Target, cobalt-precorrin 5A hydrolase from Burkholderiaceae (possibly one domain of it): MKQFSIGIGCRQQVSAEAIEAAVLATLGKLGVQGANAFESIASISTIDSKAREPGLLTFCARHALMLHSFSREAIAACPGGMLRATASKAVQARFGVDGICEPCALLGAPGGSLVAGKTASPGVTVAIACLAEFCTQAPGARRLNPTTRT

Starting minibinder, 71 residues: SSFLSVEEKAEILKEIYKELEKRKKEGASRSELREVARRLMKEYGISVEDLEEAAKKYMEAYLYYIIGLLN

Structure prediction before any mutation:
Amino acid sequence: MKQFSIGIGCRQQVSAEAIEAAVLATLGKLGVQGANAFESIASISTIDSKAREPGLLTFCARHALMLHSFSREAIAACPGGMLRATASKAVQARFGVDGICEPCALLGAPGGSLVAGKTASPGVTVAIACLAEFCTQAPGARRLNPTTRT
Amino acid sequence: SSFLSVEEKAEILKEIYKELEKRKKEGASRSELREVARRLMKEYGISVEDLEEAAKKYMEAYLYYIIGLLN
Repeated sequence: MKQFSIGIGCRQQVSAEAIEAAVLATLGKLGVQGANAFESIASISTIDSKAREPGLLTFCARHALMLHSFSREAIAACPGGMLRATASKAVQARFGVDGICEPCALLGAPGGSLVAGKTASPGVTVAIACLAEFCTQAPGARRLNPTTRT
Repeated sequence: SSFLSVEEKAEILKEIYKELEKRKKEGASRSELREVARRLMKEYGISVEDLEEAAKKYMEAYLYYIIGLLN
């Protein structure tokens, strides 16, 4: 069941293996494990400047995942995933990816909610949002938008 | 039949991707999408080698998605 939007921030020349490990680690926080873990992913989202990063493209191809990208402006405007004003400049410079993964996860899941906040690893940050229809499908579920389903 | 440039093949592959995206939103499984991609590529005379050449040249996500779907 495809219930998760994955937001990814990554460095130039990040390997597909580093991305894969980071995504699995973050899914593991939600108890999602095993050979079928990637089948729970509805889409991958990142910032426009990383949309052609070869490691990211290879990762998405390996798992047949659709990749979406968002402008810096859309990411900055995301109210549920606001860029972290408190993140130090030094942390952002060291990893080069701070402030991307959480808003991208949410932008890929309109009306959804963040279920795994930023997980950082060398050259990769990952966040996970639940699609609105799955976040609200517990008993008494409400709908994000009756005409929208992913 | 006419010979298509790598650019023309990439444009056709983008249209194939749009059809795959539509069917995915309609609930098509990964295996159903793979069959659709194979059928449409055959219909337009686009080989896996053509797809790989376009992906290497343009580095576009839609090309890599189709590559992964066919694997």

The site runs from a target helix carrying P54, L57 and A61, through the loop residues A64, L65 and M66, to L67 on a strand. Target K2, A42 and R52 border this largely nonpolar surface. Effects on binding are estimated from modeled structures, and none has been tested experimentally. Each mutant is built on and compared with the parent sequence, meaning the best design so far, and all replacements are in the binder.

The first mutant is E21I+Y64Q+G68E. Binder E21 in helix 1 rests against target M66, while in helix 4, Y64 covers target L57 and A61, and G68 grazes target A61 and A64. Predicted affinity decreases sharply. No reliable bound arrangement emerges. Trading an aromatic ring for a polar amide over a nonpolar patch is one plausible cause, though the three effects cannot be separated.

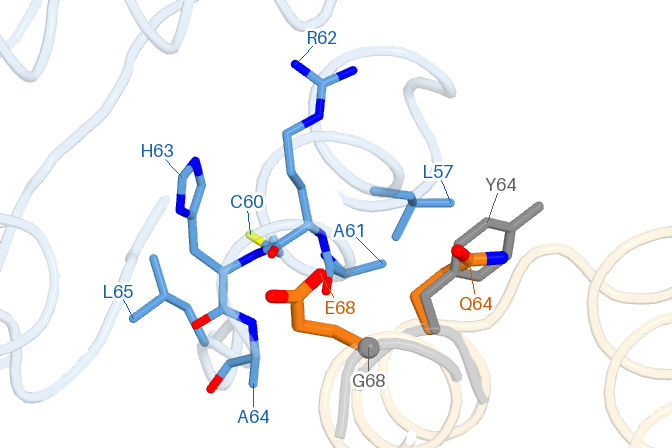
Y64Q and G68E overlaid on the parent's pose near target L57, A61 and A64, with old side chains gray, new ones orange and target residues blue. Only one of the repeated predictions is pictured each time, with dashes for its possible hydrogen bonds; the discussion ignores those that don't recur across predictions.

M59Y+G68K changes the same glycine along with binder M59, a loop residue that lies against target R52, P54 and L57. The pair is predicted to impair binding severely, and the binder can no longer be placed with confidence. A rigid ring may fit poorly where flexible methionine sits, or lysine may crowd the space beside helix 4.

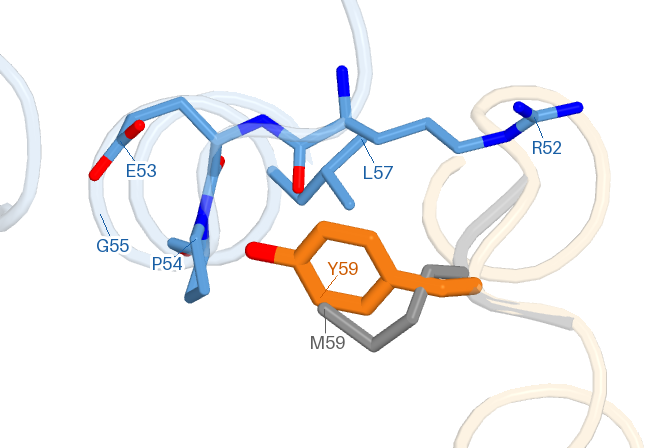
M59Y overlaid on the parent's pose beside target R52, P54 and L57.

K24Y+Y65F alters two contact residues. Binder K24 in helix 1 touches target K2 and M66 and hydrogen bonds to the backbone of target A42, while binder Y65 in helix 4 lies across target A64, L65 and M66. The mutant is expected to enhance affinity and becomes the parent sequence. Both new residues keep the old contacts, including the hydrogen bond. Tyrosine may offer broader packing without putting a positive charge beside target K2, and phenylalanine may spare the cost of burying a hydroxyl. Either could account for the gain.

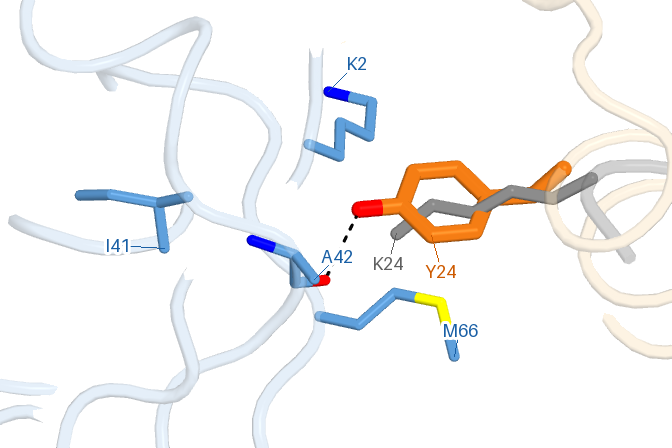
K24Y with target K2, I41, A42 and M66.

M59N replaces only the loop methionine that contacts target R52, P54 and L57. It is predicted to diminish binding greatly. N59 hydrogen bonds to the backbone of target R52 but loses the methionine's packing. Elsewhere, binder Y24 gains a hydrogen bond to the backbone of target I41 and packs against target A42. These additions apparently cannot make up for the lost nonpolar contact at position 59.

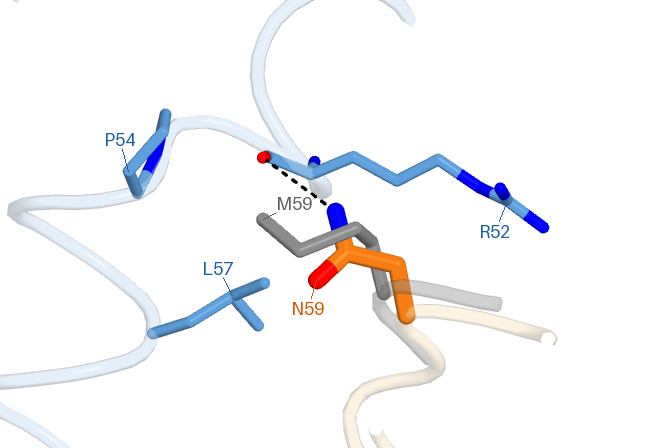
M59N beside target R52, P54 and L57.

V48K changes a helix 3 valine that has no lasting contact with the target. Predicted affinity increases, and the replacement joins the parent sequence. K48 makes no steady contact either, so the interface does not explain the gain. Lysine favors helices more than valine does, which might help the binder hold its shape.

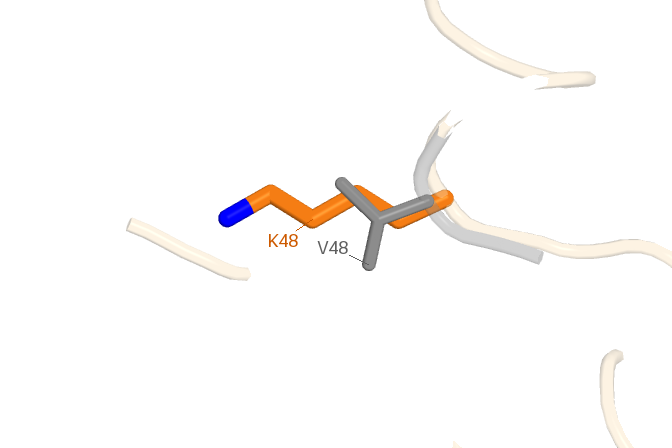
V48K, with no target residue close enough to draw.

In E21W+A61Q, the old binder residues are E21, against target M66, and A61 of helix 4, against target L67. The combination is predicted to be highly damaging, and the modeled complex becomes uncertain. Both replacements add bulk. Glutamine may not fit where a methyl group meets the target strand, or tryptophan may crowd target M66.

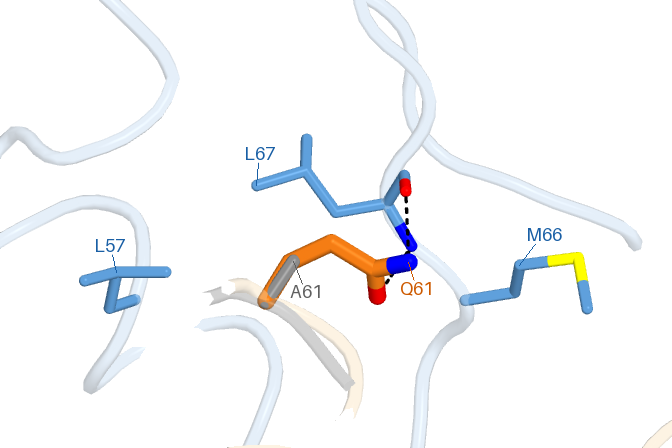
Binder A61Q with target L57, M66 and L67.

K9R swaps one positive side chain for another at a helix 1 position with no steady target contact. It is predicted to be tolerated, leaving binding about the same, and is not carried forward. Arginine forms no lasting contact either, consistent with a conservative change outside the interface.

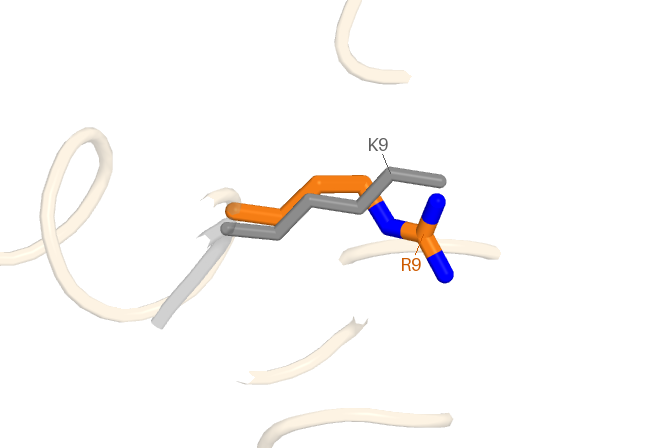
K9R, with no target residue in drawing range.

R30K+Y58F+Y62Q spans three binder helices. R30 in helix 2 leans on target A64, Y58 in helix 3 brushes target R52, and Y62 in helix 4 has no regular target partner. The mutant is predicted to boost binding, and all three replacements enter the parent sequence. K30 still meets target A64, F58 still only brushes target R52, and Q62 stays off the interface. The unchanged contacts offer no explanation, and no single replacement can take the credit.

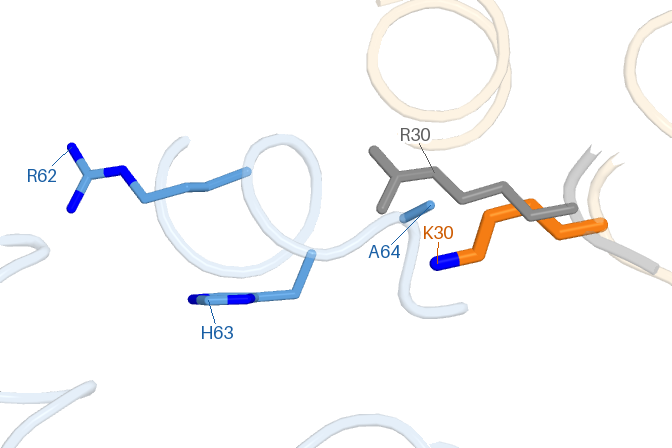
R30K near target R62, H63 and A64.

D50E+K56L replaces two helix 3 residues, neither in sustained contact with the target. Predicted affinity is essentially unchanged, so the parent sequence stays as it is. E50 and L56 also remain off the interface, which may be why a longer acid and a lost positive charge have little net effect.

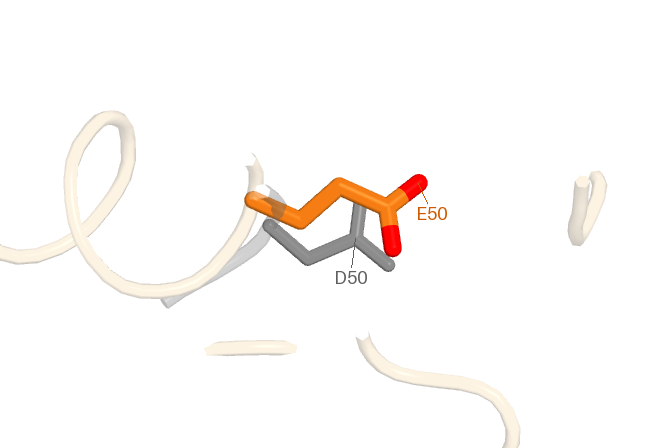
D50E, with no target residue near enough to show.

F58Y+F65W+L69D restores tyrosine at binder position 58, on the fringe of target R52. It also changes binder F65, which covers target A64, L65 and M66, and binder L69, which skims target A64. The mutant is expected to reduce affinity greatly, and its contacts cannot be assigned reliably. Since earlier parents carry Y58, suspicion falls more on the bulk of tryptophan or on aspartate's charge beside a nonpolar loop.

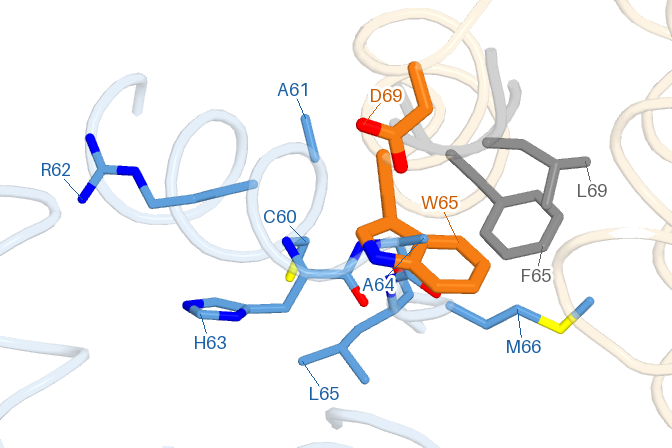
F65W and L69D overlaid on the parent's pose near target A64, L65 and M66.

K30S+F58E+M59D shortens the binder lysine that touches target A64 and introduces two acids. They replace F58, close to target R52, and M59, which rests on target R52, P54 and L57. Predicted affinity decreases steeply, with no dependable placement of the binder. Acids might seem natural partners for target R52, but the result agrees with M59N in suggesting that position 59 needs nonpolar packing. The other two replacements may add to the loss.

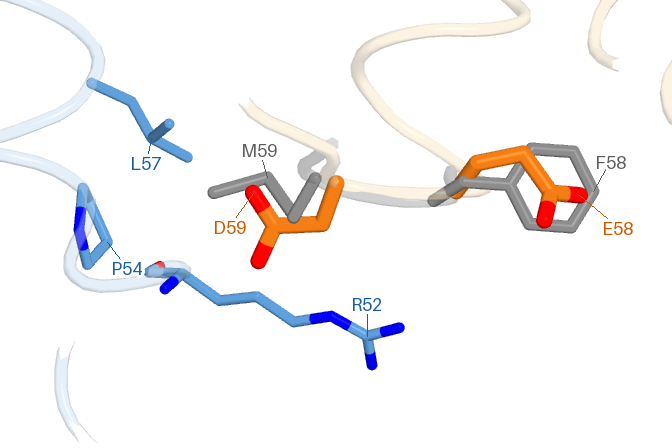
M59D and F58E overlaid on the parent's pose beside target R52, P54 and L57.

M59F+Y64R changes both binder residues that contact target L57, with M59 also reaching target R52 and P54, and Y64 reaching target A61. The pair is predicted to diminish binding strongly, and the binding mode is unresolved. Arginine would bring charge onto a nonpolar helix face. Phenylalanine preserves hydrophobicity but, like tyrosine earlier, may be the wrong shape for position 59.

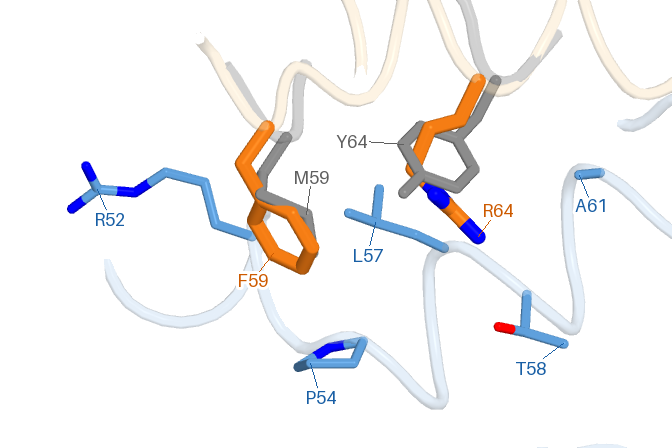
M59F and Y64R with target R52, P54, L57 and A61.

Y24L removes the binder tyrosine that lies against target K2 and M66 and hydrogen bonds to the backbone of target A42. It is predicted to impair binding, so Y24 stays. Leucine retains only the contact with target M66. Both lysine and tyrosine can reach target K2 and donate the hydrogen bond, suggesting that this position benefits from length and a polar tip.

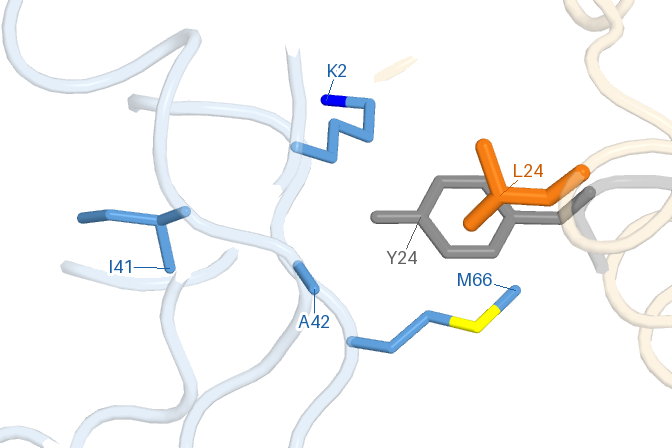
Y24L with target K2, I41, A42 and M66.

E21R+Y64W+F65L reverses the charge of binder E21, next to target M66, and resizes two helix 4 aromatics. Y64 sits on target L57 and A61, and F65 on target A64, L65 and M66. The mutant is predicted to be very damaging and yields no trustworthy bound structure. Positions 64 and 65 both remain hydrophobic, so their shapes may matter, although the charge reversal could also be responsible.

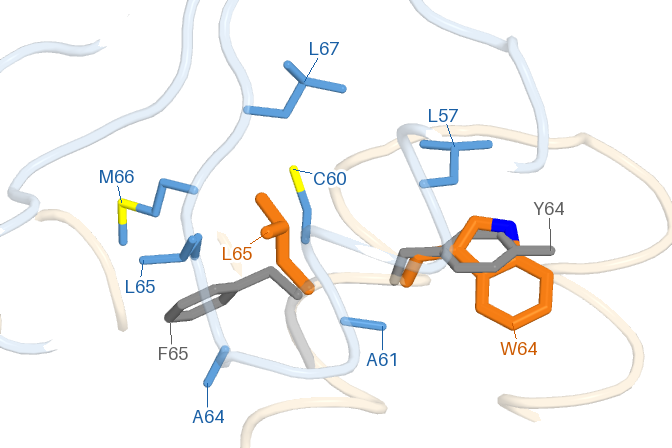
F65L and Y64W overlaid on the parent's pose near target L57, A61, A64, L65 and M66.

K9Q+M41L alters binder residues in helices 1 and 2 that lack steady target contacts. Predicted affinity decreases greatly. Neither new residue engages the target, so the contacts leave this loss unexplained. An effect on how the binder's own helices pack is possible.

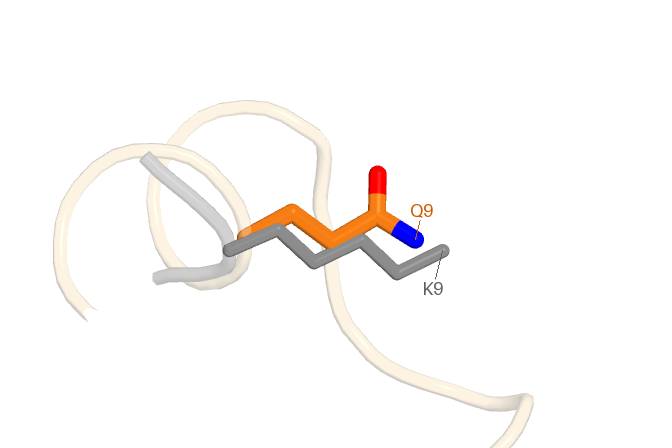
K9Q, with no target residue close enough to appear.

F65L+G68L places two leucines in helix 4, where binder F65 spans target A64, L65 and M66, and G68 lightly touches target A61 and A64. The mutant is expected to reduce affinity sharply, and its position on the target is uncertain. Leucine may cover the loop less well than a ring at 65, or be too large at 68. Glutamate and lysine at 68 also accompany large predicted losses, which fits a shortage of room without proving it.

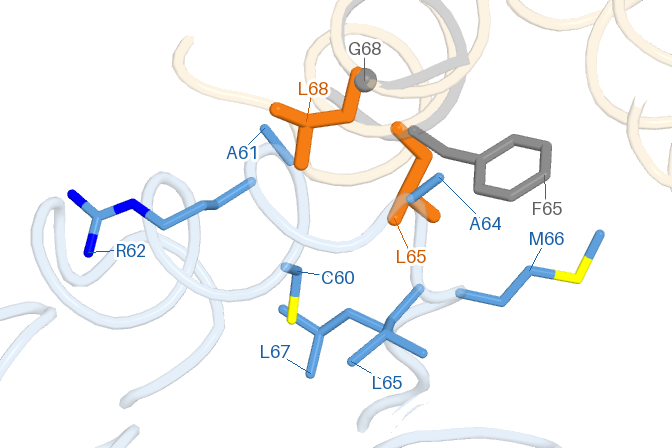
F65L and G68L overlaid on the parent's pose near target A61, A64, L65 and M66.

F58D+Y64F puts an acid where binder F58 grazes target R52 and removes the hydroxyl from binder Y64, which lies over target L57 and A61. The pair is predicted to impair binding severely. F64 keeps the same packing partners and D58 still grazes target R52, so the contacts do not reveal why. Aspartate may destabilize helix 3, or the hydroxyl may matter in a less visible way.

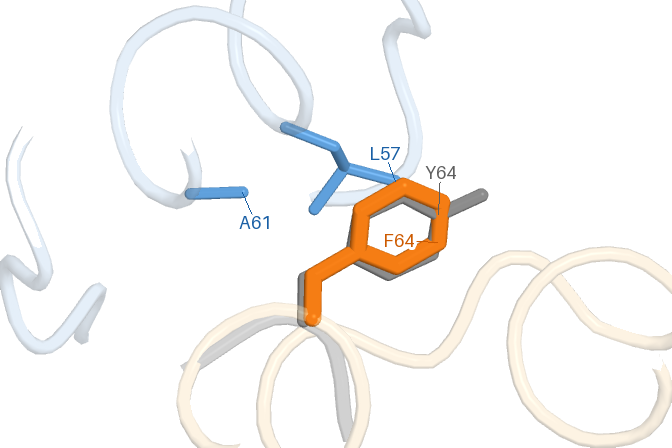
Y64F against target L57 and A61.

The best design overall carries K24Y+R30K+V48K+Y58F+Y62Q+Y65F. It is predicted to improve binding greatly over the starting design, and its interface is modeled with confidence.

Final sequence: SSFLSVEEKAEILKEIYKELEKRYKEGASKSELREVARRLMKEYGISKEDLEEAAKKFMEAQLYFIIGLLN

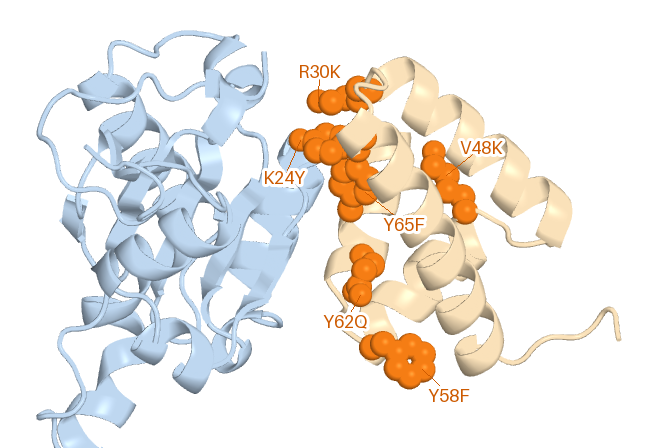
The final complex, with the target pale blue, the binder pale orange and side chains that differ from the start as orange spheres.

The predictions favor a binder that covers this target's nonpolar surface with closely fitting side chains. Methionine suits binder position 59, against target R52, P54 and L57. In helix 4, the favored set is a small A61 against target L67, Y64 over target L57 and A61, and F65 across target A64, L65 and M66, with glycine at 68. Binder Y17, E21 and Y24 gather around target M66, and binder K30 meets target A64. Position 24 does best with a long side chain that also donates a hydrogen bond to the backbone of target A42. A starting salt bridge between binder E60 and target R52 is absent from the final contacts, so it may be dispensable.

The predictions argue against short polar or acidic residues at 59 and against losing the donor at 24, the two interface positions probed by single replacements. Evidence from combined replacements is less certain, but it discourages rings at 59, acids at 58, added bulk at 61 or 68, and departures from E21, Y64 or a phenylalanine-sized ring at 65. Positions outside the interface also deserve care, since replacements there can raise or greatly lower predicted affinity.